The target was a protein probably involved in Fe2+ transport, or possibly one domain of it.

Target sequence: MNKPLFLSKIKEGEEVEIVTINAGAQTTKRLADLGLTSGTKIKVLRKAISGPLEIRIRGSRLALGRGLANKITVKRYLVCATPN

Starting binder sequence: DEEDEDDKKIFSLTLKYLEKYKKSKKVREEILKDFKKQLRKELKGIIKSFVFKVNGNDVEILIDKKDGKKLEFKLFYDPFDDDEFVLAKREIQ

Structure prediction before any mutation:
């Protein structure tokens, strides 16, 4: 809960929600124009050993440099079980 | 849910060449020439036409597919940090 989880640490096939983007102002605005903002759900499609992280966001495919992925924090979806 | 296989091919080829492009300041024109050649060769039955727009460190590729759909690729990157880049694909009108 208190430890940030970086997008760069997410495994292929996992789905997460964007929490913060700690990039420069210009980069943050460009990401926002692409729909990559706080609260957005994404899926990691491919994670190369030494290359970009590929994600899906609202039907679009993005490749992010690893340095940029280290500046984006995420959280797992909470599975809310309805009390029975 | 599943991405179109043709769109995956276009994305993979584009990513490969734009990674070369951002790394290779001295031979960028040659890299773009080879990329265009590969687009025409490998994706001949899929792509109707494409246009490159280069403005400084921003590269935009507009692709008209034969099925009538259009794809937009945008690359933006930090020329001083190889790990700071985004390649985005989206379907446009």
């Amino acid at each position: 809960m208190n430890k940030p989880l970086f997008l760069s640490k997410i495994k292929e096939g996992e789905e997460v929600e964007i929490v913060t983007i700690n990039a420069g102002a210009q980069t943050t605005k460009r990401l926002a124009d692409l729909g990559l903002t706080s609260g957005t759900k994404i899926k990691v499609l491919r994670k190369a050993i030494s290359g970009p992280l590929e994600i899906r966001i609202r039907g679009s495919r993005l490749a992010l440099g690893r340095g940029l992925a280290n500046k984006i924090t995420v959280k797992r979806y909470l599975v809310c079980a309805t009390p029975n | 849910d599943e991405e179109d296989e043709d769109d995956k091919k276009i994305f993979s080829l584009t990513l490969k060449y734009l990674e070369k492009y951002k790394k290779s300041k001295k031979v960028r024109e040659e890299i773009l020439k080879d990329f265009k050649k590969q687009l025409r060769k490998e994706l001949k039955g899929i792509i109707k036409s494409f246009v490159f727009k280069v403005n400084g460190n921003d590269v935009e590729i507009l692709i008209d597919k034969k099925d009538g759909k259009k794809l937009e690729f945008k690359l933006f990157y930090d020329p001083f940090d190889d790990d700071e880049f985004v390649l985005a694909k989206r379907e446009i009108q």

Nothing here was measured experimentally; all structures and effects on binding are computational predictions.

## Round 1: Glu19Gln and Val86Thr

Glu19Gln in the binder's first helix and Val86Thr in its fourth strand were together predicted to impair binding. Gln19 only grazed target Pro52, against which the glutamate had rested. Val86 had touched target Leu31 and Leu64, whereas threonine touched Leu62 and Leu64. A hydroxyl may be poorly suited to these hydrophobic surroundings, though either substitution could have been responsible. The starting design remained the parent.

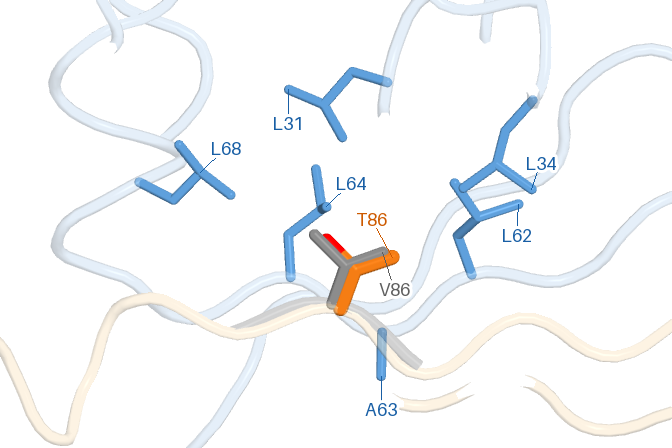
Val86Thr near target Leu31, Leu62 and Leu64, with the old side chain gray, the new one orange and target residues blue. Only one of the repeated predictions is pictured each time, with dashes for its possible hydrogen bonds; the description keeps to bonds found in a majority of the models.

## Round 2: Ala88Arg

Ala88Arg, in the fourth strand, was predicted to boost binding. Arginine kept alanine's contacts with target Leu34 and Leu62 and also reached Ser60, probably because its long aliphatic stem can cover leucines while its charged tip stays exposed. Elsewhere, binder Glu3 gained a salt bridge to target Arg56, and binder Glu84 lost one to Lys71. This variant became the parent.

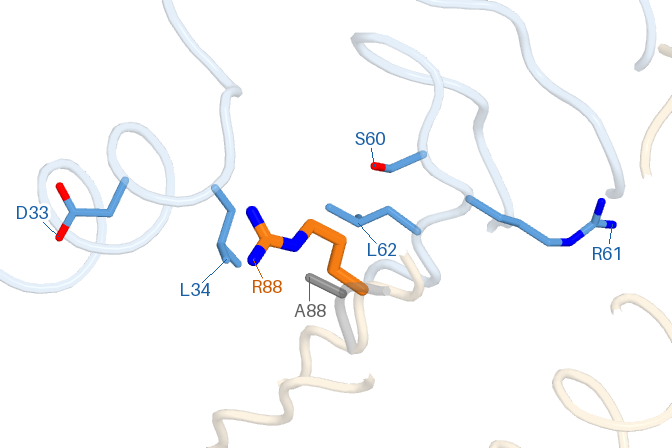
Ala88Arg beside target Leu34, Ser60 and Leu62.

## Round 3: Val86Leu and Leu87Ile

The neighboring substitutions Val86Leu and Leu87Ile were predicted to diminish binding sharply. Ile87 preserved the backbone hydrogen bond to target Ala63. Leu86 added target Leu31 and Leu64 to valine's contacts with Leu34 and Leu62, but binder Phe76 lost Leu34. The larger side chain may have crowded the site despite touching more of it. Neither substitution was kept.

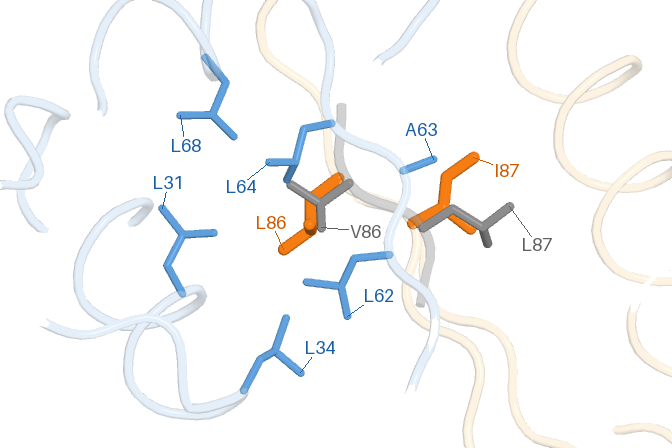
Val86Leu and Leu87Ile near target Leu31, Leu34, Leu62, Ala63 and Leu64.

## Round 4: Phe11Gln and Phe76Tyr

Combining Phe11Gln in the first helix with Phe76Tyr in the third strand was predicted to impair binding severely. Phe11 had lain across target Glu54, Arg61 and Ala63, while glutamine offered only a hydrogen bond to Glu54. Tyr76 retained target Arg30 but exchanged Leu31 and Leu34 for Thr27. Both substitutions added polarity and gave up nonpolar contact, a plausible shared cause. The parent stood.

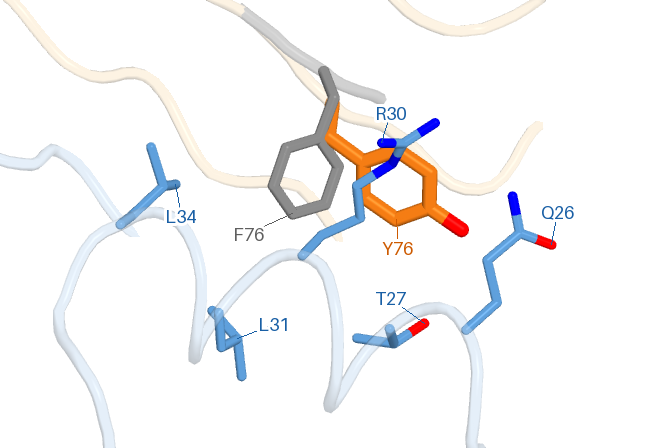
Phe76Tyr near target Thr27, Arg30, Leu31 and Leu34.

## Round 5: Glu84Gln and Arg88Asn

Glu84Gln and Arg88Asn, both in the fourth strand, were predicted to diminish binding. Gln84 leaned on target Leu68, abandoning the glutamate's hydrogen bond to Thr27. Asn88 still met target Leu34 and Leu62 but fell short of Ser60, as alanine had. That suggested reach matters at position 88, although the pair could not establish it. Both were discarded.

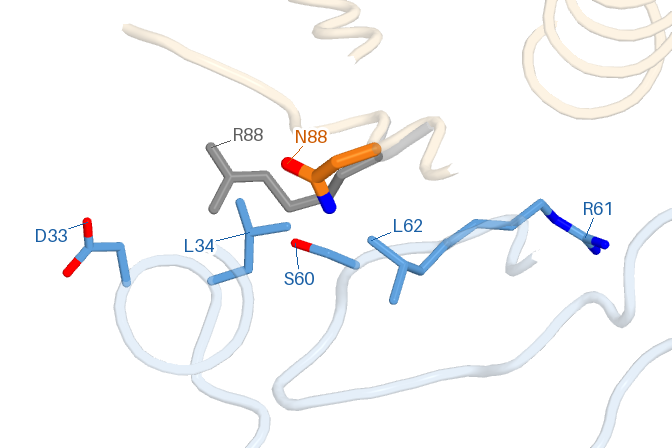
Arg88Asn beside target Leu34, Ser60 and Leu62.

## Round 6: Glu19Tyr and Lys89Leu

Glu19Tyr in the first helix and Lys89Leu in the fourth strand were predicted to leave binding essentially unchanged. Tyrosine rested on target Pro52 just as glutamate had. Leu89 maintained the hydrogen bond to target Arg61, which joins the two backbones and needs no particular side chain. The parent was retained.

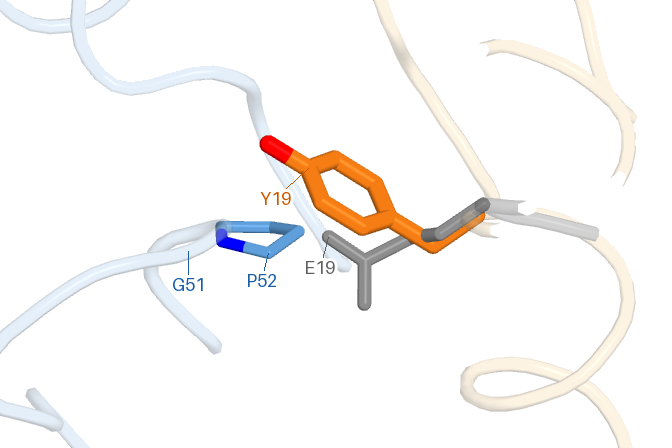
Glu19Tyr next to target Gly51 and Pro52.

## Round 7: Asp1Ser and Leu15Gln

Asp1Ser at the binder's N-terminus, with Leu15Gln in the first helix, was predicted to impair binding. Asp1 had touched target Leu45 and formed a salt bridge with Arg56; serine found no lasting partner. Leu15 had sat against target Glu54 and Ala63, which glutamine merely brushed. Losing either the charge pair or the nonpolar cover could explain the outcome, and neither substitution went forward.

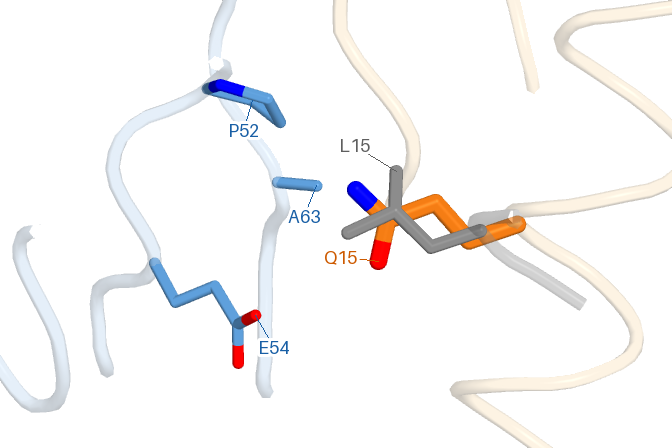
Leu15Gln near target Pro52, Glu54 and Ala63.

## Round 8: Leu15Tyr and Glu19Phe

Placing Leu15Tyr and Glu19Phe on successive turns of the first helix was predicted to diminish binding greatly. Tyr15 contacted target Pro52 and Ala63 in place of Glu54 and Ala63, and Phe19 stayed on Pro52. Binder Phe11 lost Ala63, so the added rings may have disturbed the seating of the helix, but the contacts did not explain so large an effect. The parent was unchanged.

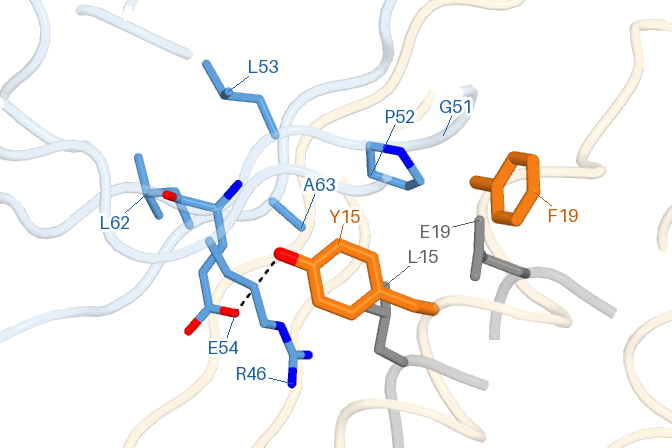
Leu15Tyr and Glu19Phe near target Pro52, Glu54 and Ala63.

## Round 9: Glu19Leu and Val86Ala

Glu19Leu together with Val86Ala was predicted to improve binding. Leu19 had no persistent target contact in this model, and Ala86 only skimmed the target's leucine patch, where valine had pressed against Leu34 and Leu62. However, binder Phe76 and Glu84 now reached target Leu68, and binder Asp83 gained a backbone hydrogen bond to Gly67. A smaller residue at 86 may have let its neighbors settle closer, though its share was not isolated. Both substitutions entered the parent.

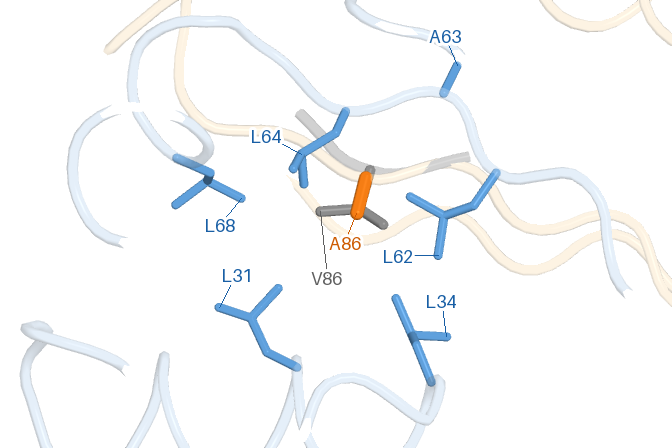
Val86Ala facing target Leu31, Leu34, Leu62, Leu64 and Leu68.

## Round 10: Asp1Asn and Leu87Arg

Asp1Asn and Leu87Arg were predicted to impair binding drastically. The variant could not be placed reliably on the target, so its contacts were unknown. In the parent, Asp1 formed a salt bridge with target Arg56, and the backbone of Leu87 bonded to Ala63. Asparagine removed the negative charge, while arginine may have brought a positive one too near target Arg66. Both were dropped.

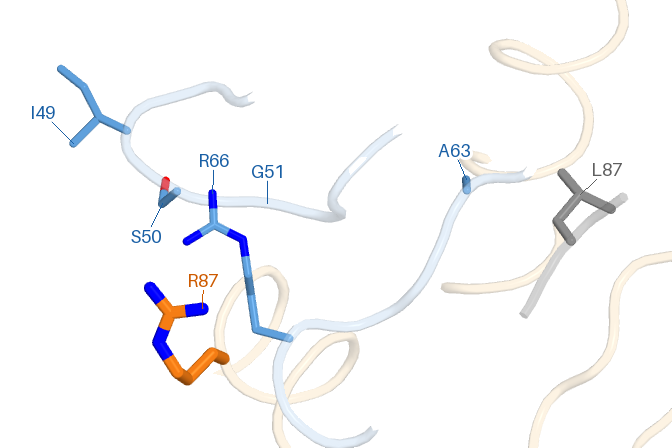
Leu87Arg, overlaid on the parent's pose, near target Ile49, Ala63 and Arg66.

## Round 11: Glu2Trp and Asp58Glu

Glu2Trp in the N-terminal loop and Asp58Glu in the second strand were predicted to boost binding. Glu2 had made no sustained contact, whereas tryptophan spread over target Leu45, Arg56, Gly59, Ser60 and Arg61. A broad indole ring suits both leucine and the flat faces of arginines. Glu58 kept the salt bridge to target Arg30 and also lay against that side chain. The tryptophan seemed the likelier contributor, but it was not tested alone. The pair was carried forward.

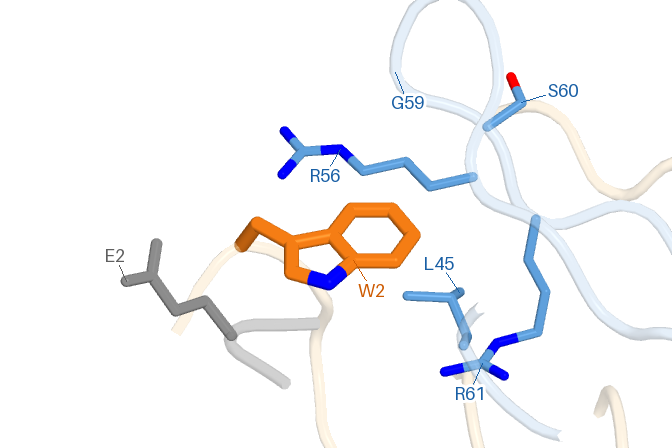
Glu2Trp, with the previous binder overlaid on the new pose, beside target Leu45, Arg56, Gly59, Ser60 and Arg61.

## Round 12: Phe85Thr

On its own, Phe85Thr in the fourth strand was predicted to diminish binding markedly. The backbone hydrogen bond to target Gly65 survived, but the ring's contacts with Pro52 and Gly65 disappeared. Proline and glycine offer close surfaces for an aromatic face, which a small polar threonine presumably could not cover. Phe85 stayed.

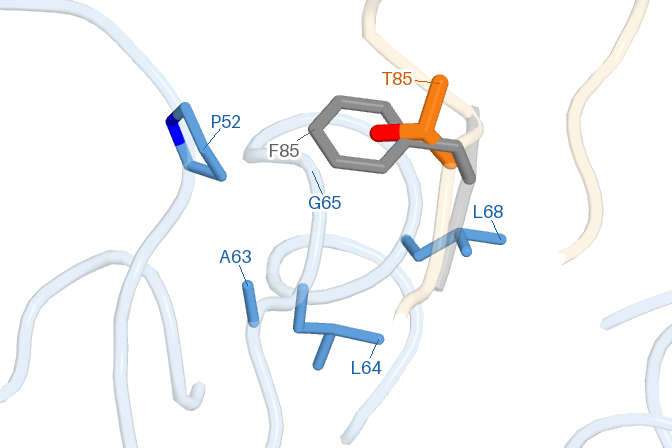
Phe85Thr near target Pro52 and Gly65.

## Round 13: Arg90Thr

Arg90Thr, further along the fourth strand, was predicted to have little effect on binding. Both side chains only brushed target Ser60, consistent with a position at the rim of the interface. Binder Arg88 lost a hydrogen bond to the backbone of target Asp33, at no evident cost. The parent kept Arg90.

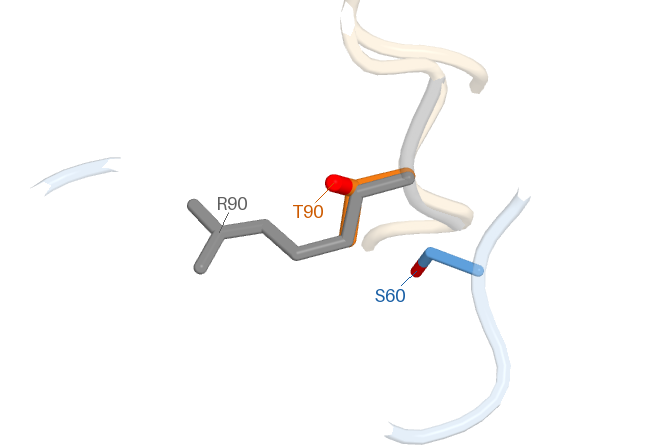
Arg90Thr near target Ser60.

## Round 14: Leu87Ile

Tested alone, Leu87Ile was predicted to leave binding about the same. Isoleucine conserved both the hydrophobic character and the backbone hydrogen bond to target Ala63. Although the parent had changed since round 3, this pointed to Val86Leu as the likelier cause of that round's loss. The substitution was not adopted.

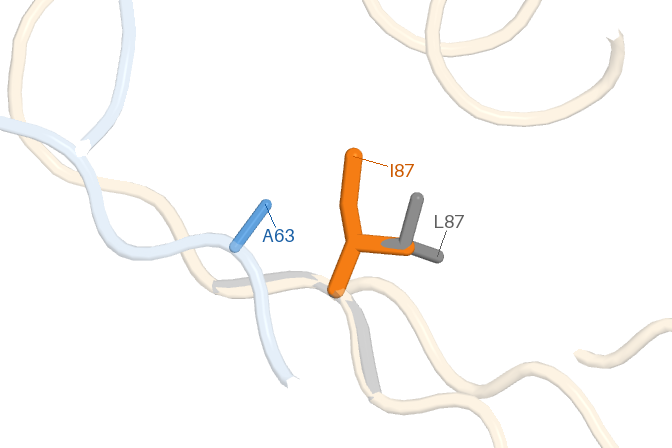
Leu87Ile beside target Ala63.

## Round 15: Ala86Leu

The single substitution Ala86Leu was predicted to impair binding substantially. Leucine pressed into target Leu31, Leu34, Leu62 and Leu64, all of which alanine had only skimmed. In exchange, binder Phe76 lost Leu31, Lys74 lost Leu34, and Glu58 no longer lay against Arg30. As in round 3, bulk at 86 appeared to push neighboring residues off the target helix. Ala86 was retained.

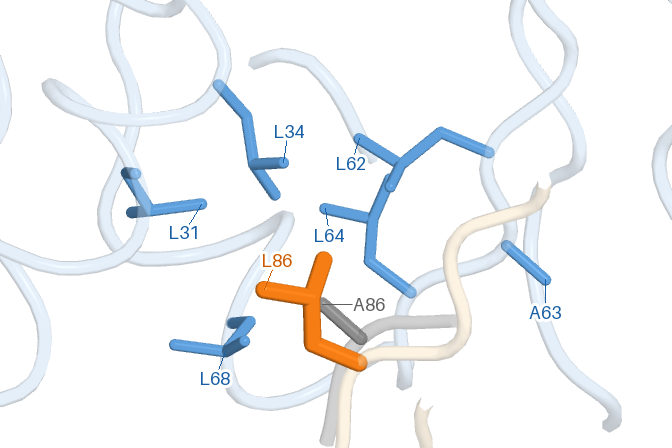
Ala86Leu among target Leu31, Leu34, Leu62 and Leu64.

## Round 16: Phe11Val and Arg88Phe

Phe11Val paired with Arg88Phe was predicted to diminish binding steeply. Valine lost all of Phe11's contacts with target Glu54, Arg61 and Ala63, suggesting that hydrophobicity without reach was insufficient. Phe88 still covered target Leu34, Ser60 and Leu62 but could not supply arginine's hydrogen bond to the Asp33 backbone. Binder Trp2 also slipped off Arg56 and Ser60. The causes could not be separated, and the parent remained.

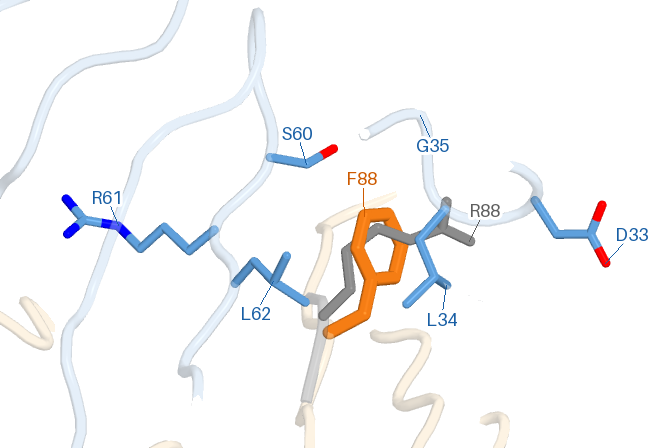
Arg88Phe near target Asp33, Leu34, Ser60 and Leu62.

## Round 17: Glu58Gln

Glu58Gln was predicted neither to improve nor to impair binding appreciably. Glutamine still lay against target Arg30 and replaced the salt bridge with a hydrogen bond. A polar group of similar reach apparently served as well as a charge. Glu58 stayed in the parent.

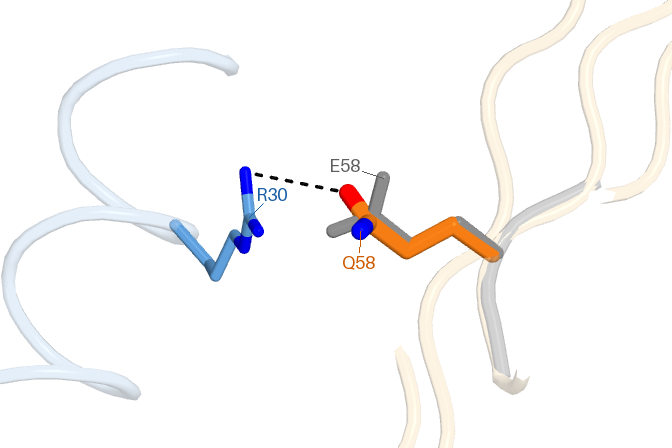
Glu58Gln beside target Arg30.

## Round 18: Leu15Asp and Asp83His

Leu15Asp in the first helix, with Asp83His in the loop before the fourth strand, was predicted to impair binding heavily. His83 preserved the backbone hydrogen bond to target Gly67. Asp15 lost leucine's contacts with target Pro52 and Ala63, and binder Trp2 lost Leu45, Arg56 and Ser60. A short carboxylate probably suited this nonpolar spot near target Glu54 poorly, although histidine may have contributed. Neither was kept.

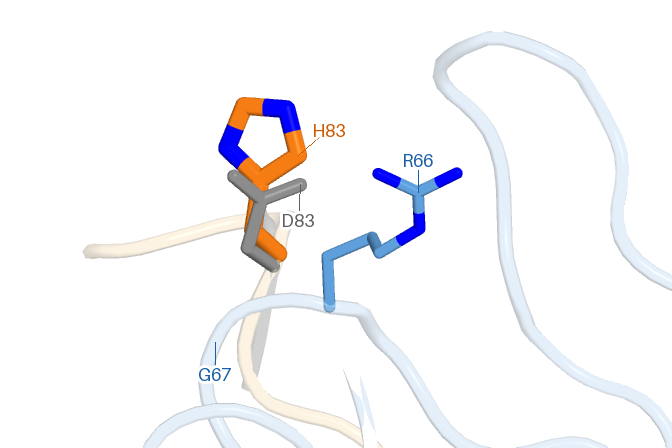
Asp83His near target Arg66 and Gly67.

## The best design

The round 11 variant, carrying Glu2Trp, Glu19Leu, Asp58Glu, Val86Ala and Ala88Arg, was the best overall. Its interface was modelled with confidence, and it was predicted to bind far better than the starting design.

Final binder sequence: DWEDEDDKKIFSLTLKYLLKYKKSKKVREEILKDFKKQLRKELKGIIKSFVFKVNGNEVEILIDKKDGKKLEFKLFYDPFDDDEFALRKREIQ

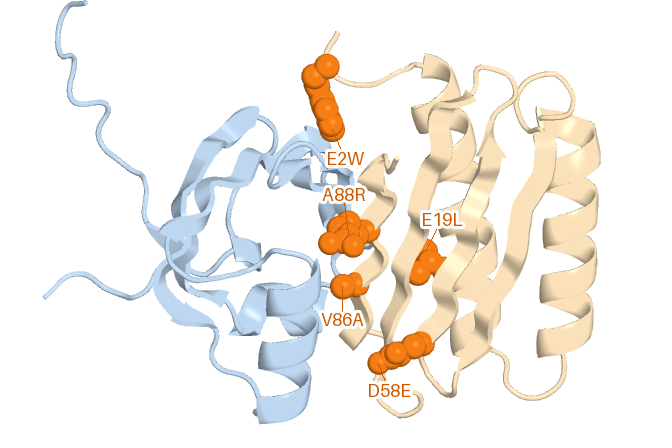
The final complex, with the target pale blue, the binder pale orange and side chains that differ from the start shown as orange spheres.

## What the predictions favored

The predictions favored a binder strand paired along the target's edge, with backbone hydrogen bonds from binder positions 83, 85, 87 and 89 to target Gly67, Gly65, Ala63 and Arg61. Along it, they preferred an aromatic ring at 85 over target Pro52, a small alanine at 86 facing the leucines, leucine or isoleucine at 87, and a long arginine at 88 reaching across Leu34 and Leu62 to Ser60.

Around that strand, the favored design had Phe76 on the target's leucine patch, Phe11 and Leu15 over Ala63, and Trp2 against Leu45, Arg56 and Arg61, although these preferences came from paired substitutions. Glutamate or glutamine at 58 suited target Arg30, and the side chains at 19, 89 and 90 appeared more tolerant.

The clearest things to avoid were extra bulk at 86 and loss of the ring at 85. Paired substitutions also argued against polar or smaller residues at 11, polar or bulky ones at 15, tyrosine at 76 and arginine at 87. Additional contacts at one position did not reliably improve predicted binding when its neighbors lost theirs.